# Side-chain changes in a minibinder against a DUF6876 protein

The starting design was a 94-residue minibinder, modelled against a DUF6876 domain-containing protein from the Bacteroidota/Chlorobiota group. All structures and binding outcomes described here were computed rather than measured.

Target sequence: MNSAKEIKDNLNLFTGTEHYYQHPFGIMYTDGIKFLADSCACYWLIDAVASWQYDEKVKQEEFQVYKLKVNEDKSAILNIEDGNYNIIQTQEIDFTDFPLEEIQLWFTNNVLYLPSEH

Starting binder: MKKRYSKEEKEILLKVEKEIGVEYLKKYGQKEEMIDLIFAGYGSAAKQLPGPELLSFFLNFIKPFKLTDEELKKIKKEVEEKFKKEVKELEKKQ

Folding the sequences together gives this model.
């Protein structure tokens, strides 16, 4: 597993995507999201985003922001925002080995992106 | 819960969650095809999770599929009880 600094530096290199990958629930994700999932062992995060698309509040939002923040005790919070910084749903995570302190993902037009790729 | 589950404990939890979760999802109107998809997605996610967070992840994962908070509380209690029982049985065999 690459260091957190190495992962963050490489994430910034994804400024667009050549491929779209399909999740079984029908959402798509980019090269940058695939890199994140591989590097951080966090396909579960893609799965969580895909599941949230069945939630009435979340699915109404054309532009969604996913903010994962990992606490020092290895608990975490996944906040789901509309495009106006309002939290519309929160997922509390009892424990995670996610290697970064935080990550922000964008979901629009049925595609999950890194912010640098939008 | 901040400790990893053993492979066997995790397998028990996933099995118990599926047994109980399938019954609640069927009872409240989900079609078999959708239930299969839900548990395929959950199973994929669970492979990368160390165990202690799995039950809360599971409950959040299935919540969007029209389950009420009361139903989720029942699922949680039933899973916890059955998981504890089956882990205890596993420990007797070892």
């Amino acid at each position: 597993m690459n260091s957190a600094k190495e992962i963050k530096d490489n994430l910034n290199l994804f400024t667009g995507t050549e491929h779209y990958y399909q999740h079984p629930f029908g959402i798509m994700y980019t090269d940058g999201i695939k890199f994140l999932a591989d590097s951080c062992a966090c396909y579960w995060l893609i799965d969580a985003v895909a599941s949230w698309q069945y939630d009435e509040k979340v699915k109404q939002e054309e532009f969604q922001v996913y903010k994962l923040k990992v606490n020092e005790d290895k608990s975490a919070i996944l906040n789901i925002e509309d495009g106006n910084y309002n939290i519309i749903q929160t997922q509390e995570i009892d424990f995670t080995d996610f290697p970064l302190e935080e990550i922000q993902l964008w979901f629009t037009n049925n595609v999950l992106y890194l912010p640098s790729e939008h | 819960m901040k400790k990893r589950y053993s492979k066997e404990e995790k397998e028990i939890l996933l099995k118990v969650e599926k047994e109980i979760g399938v019954e609640y999802l069927k009872k409240y109107g989900q079609k078999e095809e959708m239930i299969d998809l839900i548990f395929a997605g959950y199973g994929s996610a669970a492979k990368q999770l160390p165990g202690p967070e799995l039950l809360s992840f599971f409950l959040n994962f299935i919540k969007p599929f029209k389950l009420t908070d009361e139903e989720l509380k029942k699922i949680k209690k039933e899973v916890e009880e059955k998981f504890k029982k089956e882990v205890k049985e596993l420990e007797k065999k070892q």

The binder rested on the target mainly through its second and third helices and nearby loops. Its Ala45, Leu49 and Phe57 gathered around target Trp44, while its Phe61, Pro64 and Phe65 followed the same target helix toward Tyr54. Binder Lys2, Arg4, Pro50, Glu53 and Ser56 met an acidic target loop running from Asp94 to Asp97.

Each trial mutated the best binder so far, called the reference, and was compared with it.

## Trial 1

Binder Gly41 was changed to Ala and Ser56 to Asp. The glycine had grazed target Phe25 and Asp47, and the serine had hydrogen-bonded to target Asp94. Predicted engagement fell, so the start remained the reference. No reliable pose emerged. Repulsion between the new aspartate and target Asp94 is plausible, though neither mutation was isolated.

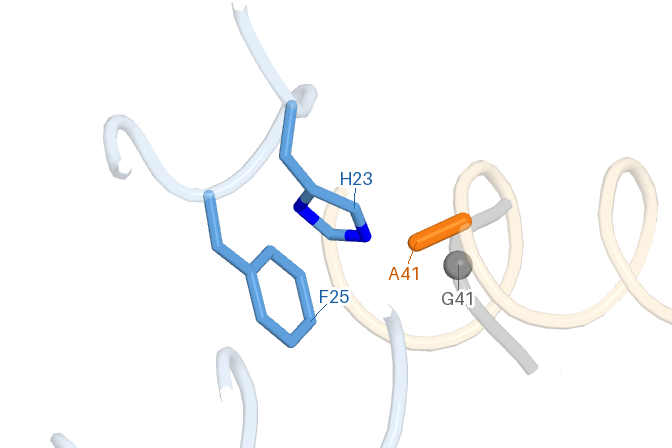
Binder Gly41 to Ala near target His23 and Phe25, with the old residue gray, the new one orange and target residues blue. Dashes in these pictures mark polar contacts in a single prediction; the text follows the consensus of the predictions, so the two can differ.

## Trial 2

Binder Leu49, which lay against target Trp44, became Ile. With this mutation the binder was predicted to bind worse, and it was set aside. Its placement was uncertain. Isoleucine branches nearer the backbone than leucine, which may have suited this loop poorly.

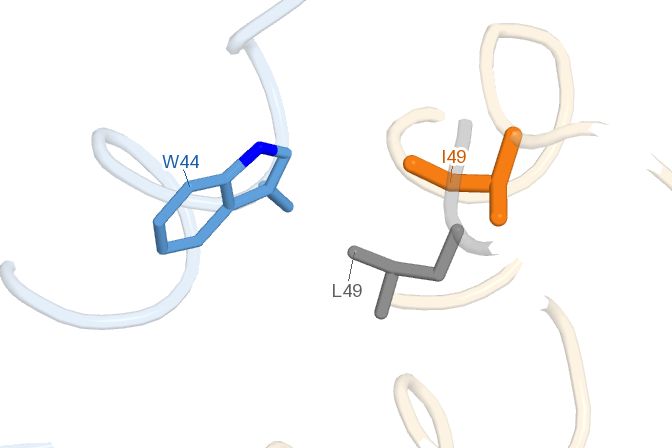
Binder Leu49 to Ile beside target Trp44.

## Trial 3

This trial combined binder Gln48 to Phe, Pro52 to His and Phe61 to Glu. The glutamine had hydrogen-bonded to the target backbone at Cys42 and Tyr43, the proline had brushed target Asp94, and the phenylalanine had covered target Phe25, Asp47 and Ser51. The variant's predicted hold was weaker, with no dependable pose. Losing the glutamine's hydrogen bonds or putting an acid near target Asp47 could have contributed.

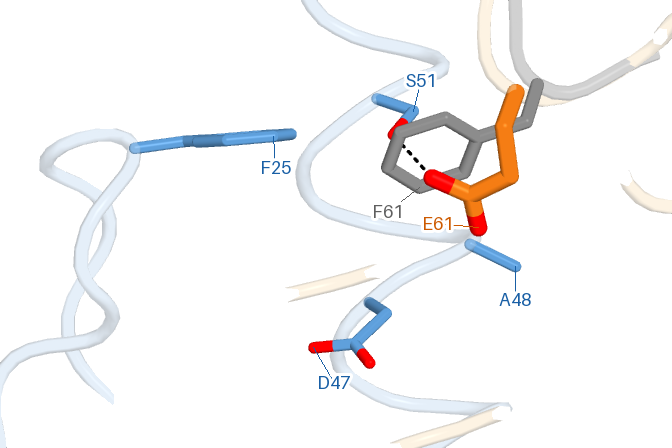
Binder Phe61 to Glu with target Phe25, Asp47, Ala48 and Ser51.

## Trial 4

Binder Lys2 became Arg and Glu53 became Gly. Both had touched target Phe95, and the glutamate also met target Asp94. Once these were made, the predicted interaction was strengthened, and the variant became the reference.

Binder Arg2 lay against target Asp94, while Gly53 made little contact. Binder Pro50 reached target Thr96, and binder Arg4 reached target Phe95, though it also neared the like-charged target Lys74. Removing an acid beside an acidic loop may have helped, but the two mutations' effects cannot be separated.

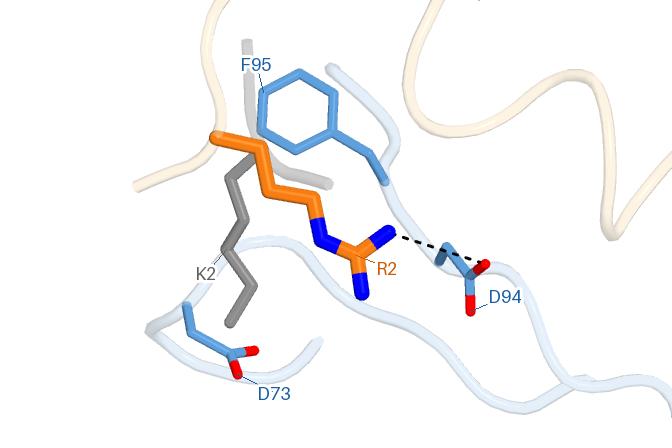
Binder Lys2 to Arg with target Asp73, Asp94 and Phe95.

## Trial 5

Binder Lys63 to Arg was paired with Phe65 to Leu. The lysine had skimmed target Trp52 and Gln89, and the phenylalanine had leaned on target Tyr54. The modelled grip was far looser, and the binder could not be placed reliably. Loss of contact between aromatic rings is one possible cause.

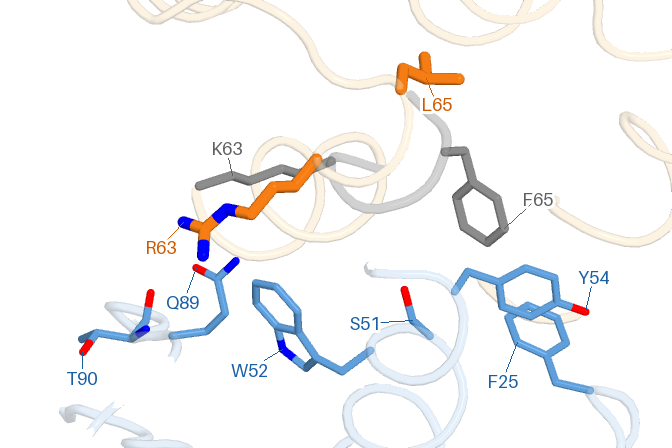
Binder Phe65 to Leu and Lys63 to Arg, laid onto the reference pose near target Trp52, Tyr54 and Gln89.

## Trial 6

Binder Gln48 became Lys and Pro64 became Ser. The glutamine had contacted target Ala41 and Tyr43, and the proline had nestled among target Ser51, Trp52, Tyr54 and Asp55. The pair merits a look because it greatly impaired predicted binding. No convincing pose formed, perhaps because a hydrogen bond to the target backbone and a snug ring contact were disturbed together.

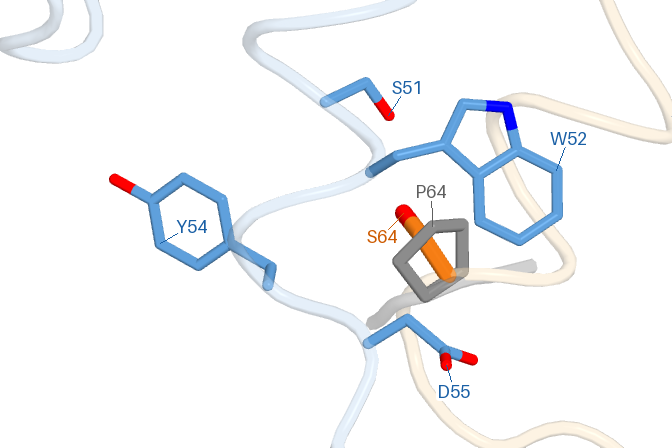
Binder Pro64 to Ser, laid onto the reference pose with target Ser51, Trp52, Tyr54 and Asp55.

## Trial 7

Binder Ala45 to Val came with Lys66 to Arg. The alanine had sat against target Trp44 and Asp47, whereas the lysine had no lasting contact. Predicted engagement was sharply reduced, leaving the pose unresolved. Valine may have been too bulky for the alanine's space.

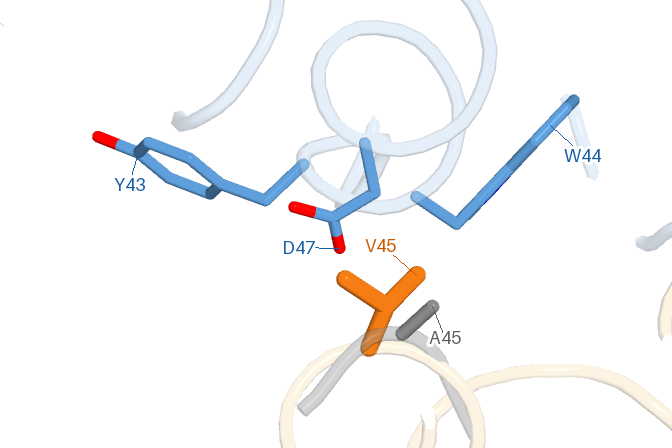
Binder Ala45 to Val, laid onto the reference pose with target Tyr43, Trp44 and Asp47.

## Trial 8

Binder Gly41 became Tyr and Lys63 became Leu. Both had made only glancing contacts, the glycine with target Asp47 and the lysine with target Trp52 and Gln89. With these mutations, the binder was expected to bind far worse. There was no trustworthy pose, but a large ring replacing glycine could have crowded the interface.

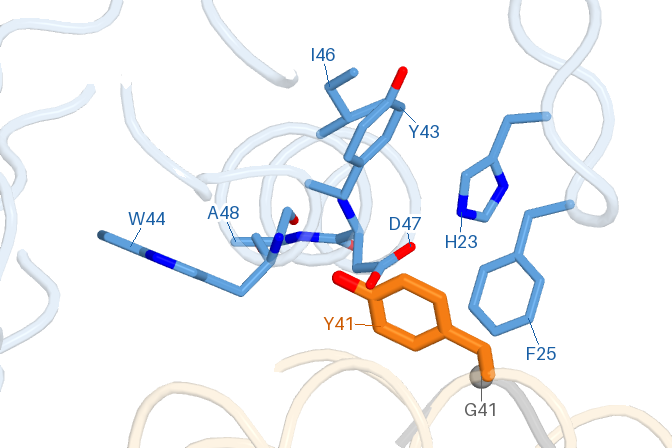
Binder Gly41 to Tyr, laid onto the reference pose near target His23, Phe25, Trp44 and Asp47.

## Trial 9

The binder mutations were Gly41 to Lys, Gln48 to Leu and Leu49 to Phe. On the target, the glycine had grazed Asp47, the glutamine had met Ala41 and Tyr43, and the leucine had touched Trp44. The computed hold was much weaker, without a settled pose. Lost side-chain hydrogen bonding and added bulk are both possible reasons.

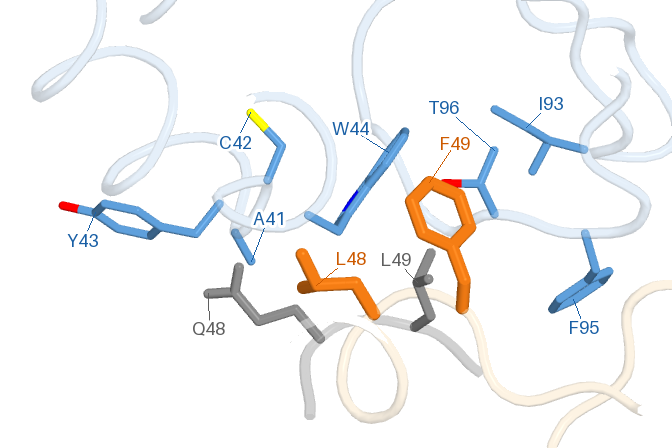
Binder Gln48 to Leu and Leu49 to Phe, laid onto the reference pose near target Ala41, Tyr43, Trp44 and Phe95.

## Trial 10

Binder Gly41, in faint contact with target Asp47, was changed to Val. Once this was made, the predicted interaction was greatly strengthened, and the variant became the reference.

The valine pressed against target His23, Pro24, Phe25 and Asp47. Its compact, nonpolar side chain probably filled space that glycine had left empty. This apparently outweighed two losses: the backbone hydrogen bond from binder Ala45 to target Asp47, and the packing of binder Ser56 against target Asp94.

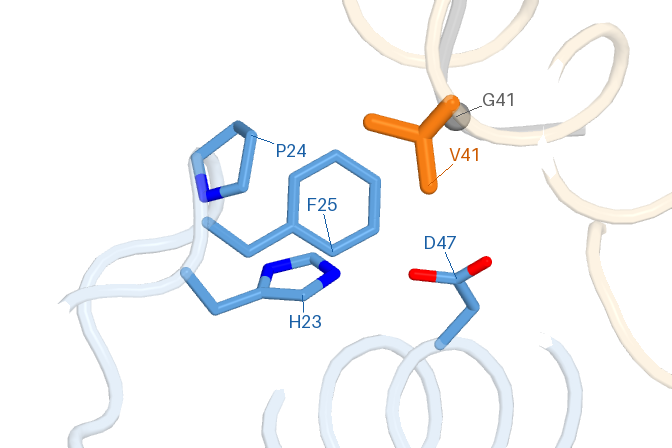
Binder Gly41 to Val with target His23, Pro24, Phe25 and Asp47.

## Trial 11

Binder Leu49 to Ile was tried on the new reference, where the leucine still touched target Trp44. The predicted grip was far looser, and the binder had no clear placement. As in trial 2, side-chain shape may have mattered, since size and hydrophobicity hardly changed.

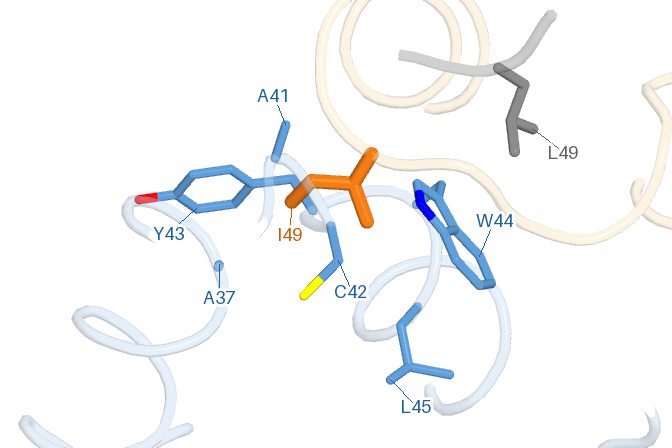
Binder Leu49 to Ile, laid onto the reference pose near target Ala41, Tyr43 and Trp44.

## Trial 12

Binder Gly53 became Val and Phe61 became Lys. The glycine had brushed target Asp94 and Phe95, and the phenylalanine had covered target Phe25, Asp47 and Ser51. This pair is worth noting because it severely impaired predicted binding. No reliable pose remained. Lysine probably replaced the ring's packing poorly, although the valine may also have interfered.

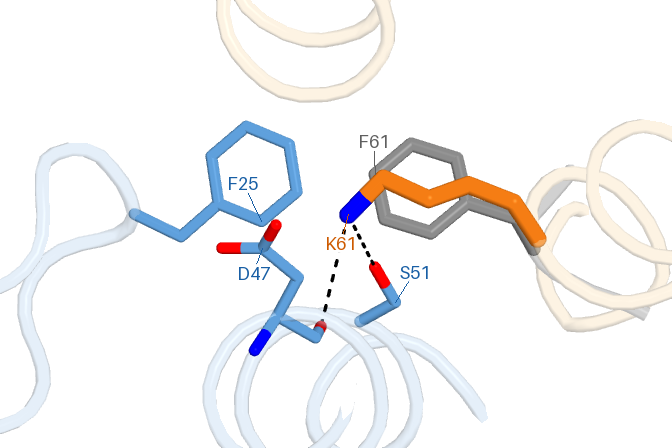
Binder Phe61 to Lys with target Phe25, Asp47 and Ser51.

## Trial 13

This trial combined binder Arg2 to Lys, Tyr28 to Lys and Leu49 to Ile. In the reference, neither the arginine nor the tyrosine touched the target consistently, while the leucine met target Trp44. Predicted engagement improved, and all three mutations entered the reference.

Binder Lys2 formed a salt bridge with target Asp94 and lay against target Phe95. Binder Ile49 kept the contact with target Trp44, and Lys28 found no steady partner. Binder Pro50 and Ser56 gained packing against target Asp97 and Asp94, respectively, while binder Gln48 lost a hydrogen bond to the backbone of target Trp44. The salt bridge may have helped, but the contacts do not explain why isoleucine was tolerated here after faring badly alone.

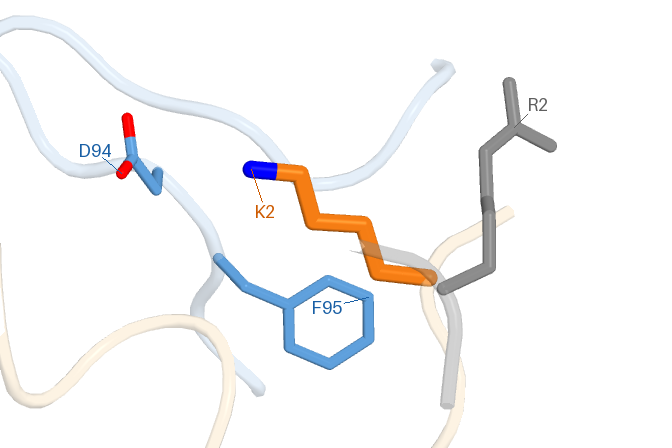
Binder Arg2 to Lys with target Asp94 and Phe95.

## Trial 14

Binder Arg4 became Pro, Pro50 became Gly and Phe61 became Tyr. On the target, the arginine had formed a salt bridge with Asp97, the proline had lain along Phe95 to Asp97, and the phenylalanine had met Phe25, Asp47 and Ser51. So altered, the binder was predicted to bind far worse.

Binder Pro4 made no lasting contact, Gly50 only grazed target Phe95, and Tyr61 retained target Phe25 and Ser51 but not Asp47. Binder Lys2 also lost its contacts. Release of the acidic loop probably outweighed gains elsewhere, such as binder Met34 reaching target Phe25.

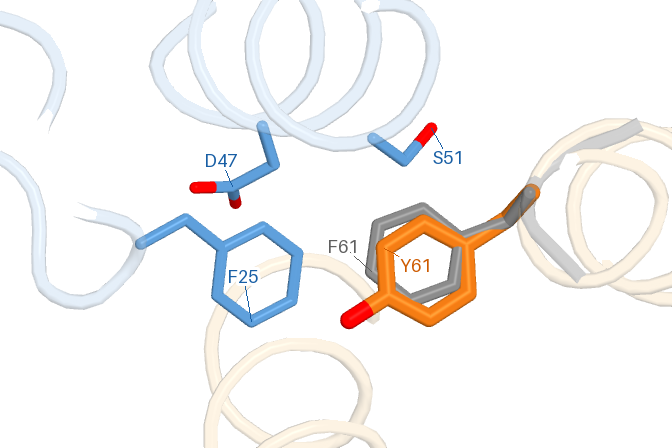
Binder Phe61 to Tyr with target Phe25, Asp47 and Ser51.

## Trial 15

The binder mutations were Gln48 to Lys, Ile49 to Leu and Phe61 to Ser. The old residues' target partners had included Tyr43, Trp44 and Phe25, respectively. The predicted hold was much weaker, and the pose was uncertain. Because leucine had served in earlier references, losing the glutamine or the aromatic ring seems the likelier cause.

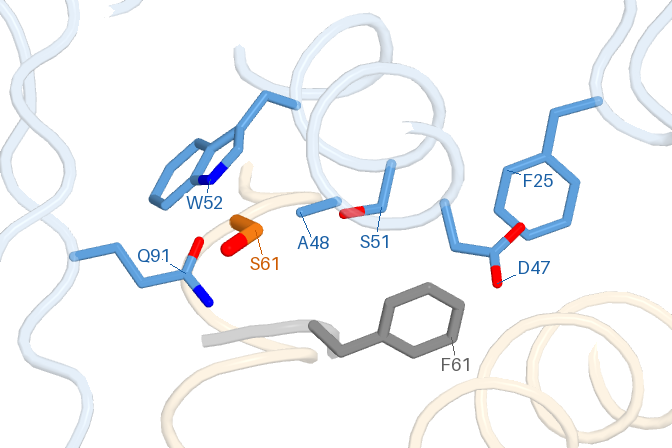
Binder Phe61 to Ser, laid onto the reference pose near target Phe25, Asp47 and Ser51.

## Trial 16

Binder Lys2 became Arg, Ser56 became Thr and Phe65 became Lys. The first two had held target Asp94, through a salt bridge and a hydrogen bond to its backbone, while the phenylalanine had touched target Phe25 and Tyr54. Once these were made, the modelled interaction was badly undermined, with no dependable pose. Placing a charge beside two aromatic rings may have cost most, though this was not isolated.

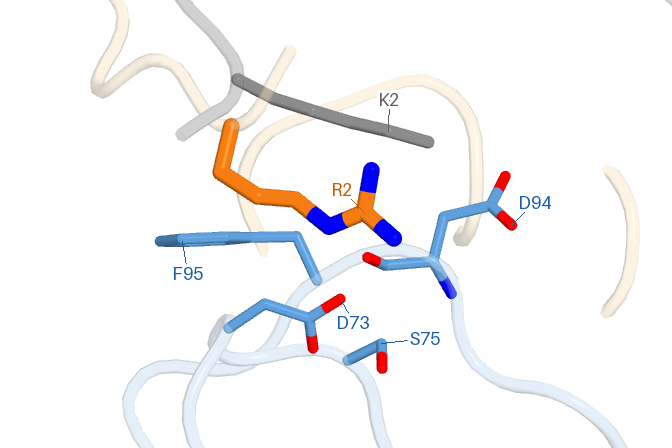
Binder Lys2 to Arg with target Asp73, Ser75, Asp94 and Phe95.

## Trial 17

Binder Arg4 to Phe came with Val41 to Tyr and Ala45 to Tyr. On the target, the arginine had paired with Asp97, the valine had met His23 through Phe25 and Asp47, and the alanine had touched Trp44 and Asp47. The predicted grip was far looser, and no clear placement emerged. Crowding by the tyrosines and loss of the salt bridge could both have contributed.

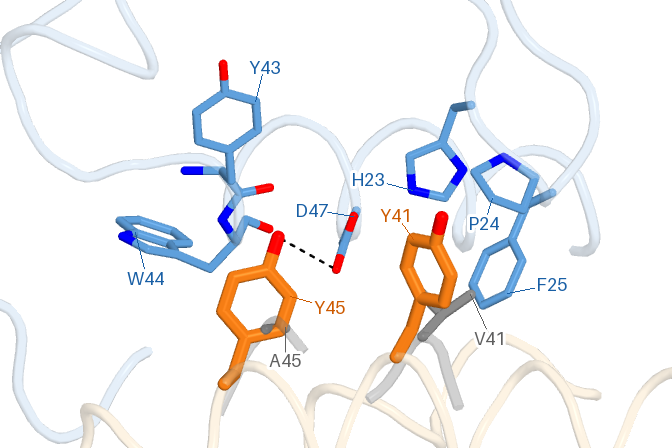
Binder Val41 to Tyr and Ala45 to Tyr near target His23, Phe25, Trp44 and Asp47.

## What this target wants from a binder

The best design was the trial 13 variant, predicted to bind far better than the start and with a confidently modelled interface. It carried Tyr28 to Lys, Gly41 to Val, Leu49 to Ile and Glu53 to Gly, with position 2 back at lysine.

Final binder: MKKRYSKEEKEILLKVEKEIGVEYLKKKGQKEEMIDLIFAVYGSAAKQIPGPGLLSFFLNFIKPFKLTDEELKKIKKEVEEKFKKEVKELEKKQ

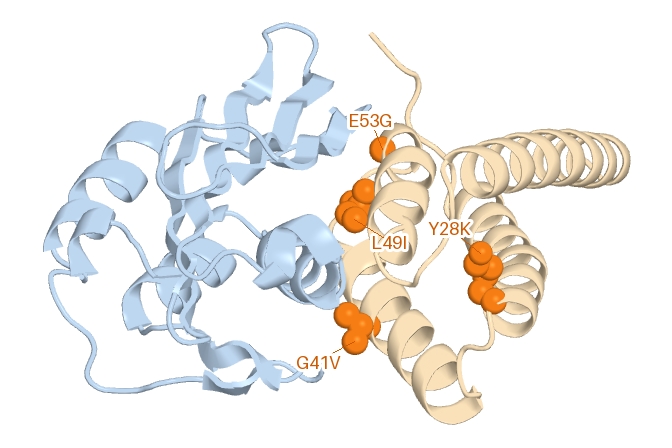
The final complex, with the target pale blue, the binder pale orange and side chains that differ from the start as orange spheres.

The predictions most clearly favor a compact nonpolar residue at binder position 41, where valine alone brought a large gain against target His23, Pro24, Phe25 and Asp47. Around target Trp44, they favor the binder's small Ala45, aromatic Phe57 and an aliphatic residue at 49, where isoleucine succeeded only alongside other mutations.

The remaining preferences are less certain because they rest on combined mutations. The favored designs kept binder Phe61, Pro64 and Phe65 against the target surface formed by Phe25, Ser51 and Tyr54, and binder Gln48 and Ser56 for hydrogen bonds to the target backbone. At the acidic loop, the best design set binder Pro50 against target Phe95 and paired binder Lys2 and Arg4 with target Asp94 and Asp97.

The predictions argue against acids facing that loop, bulky residues at binder positions 41 and 45, and charged or small polar replacements for the binder's interface phenylalanines.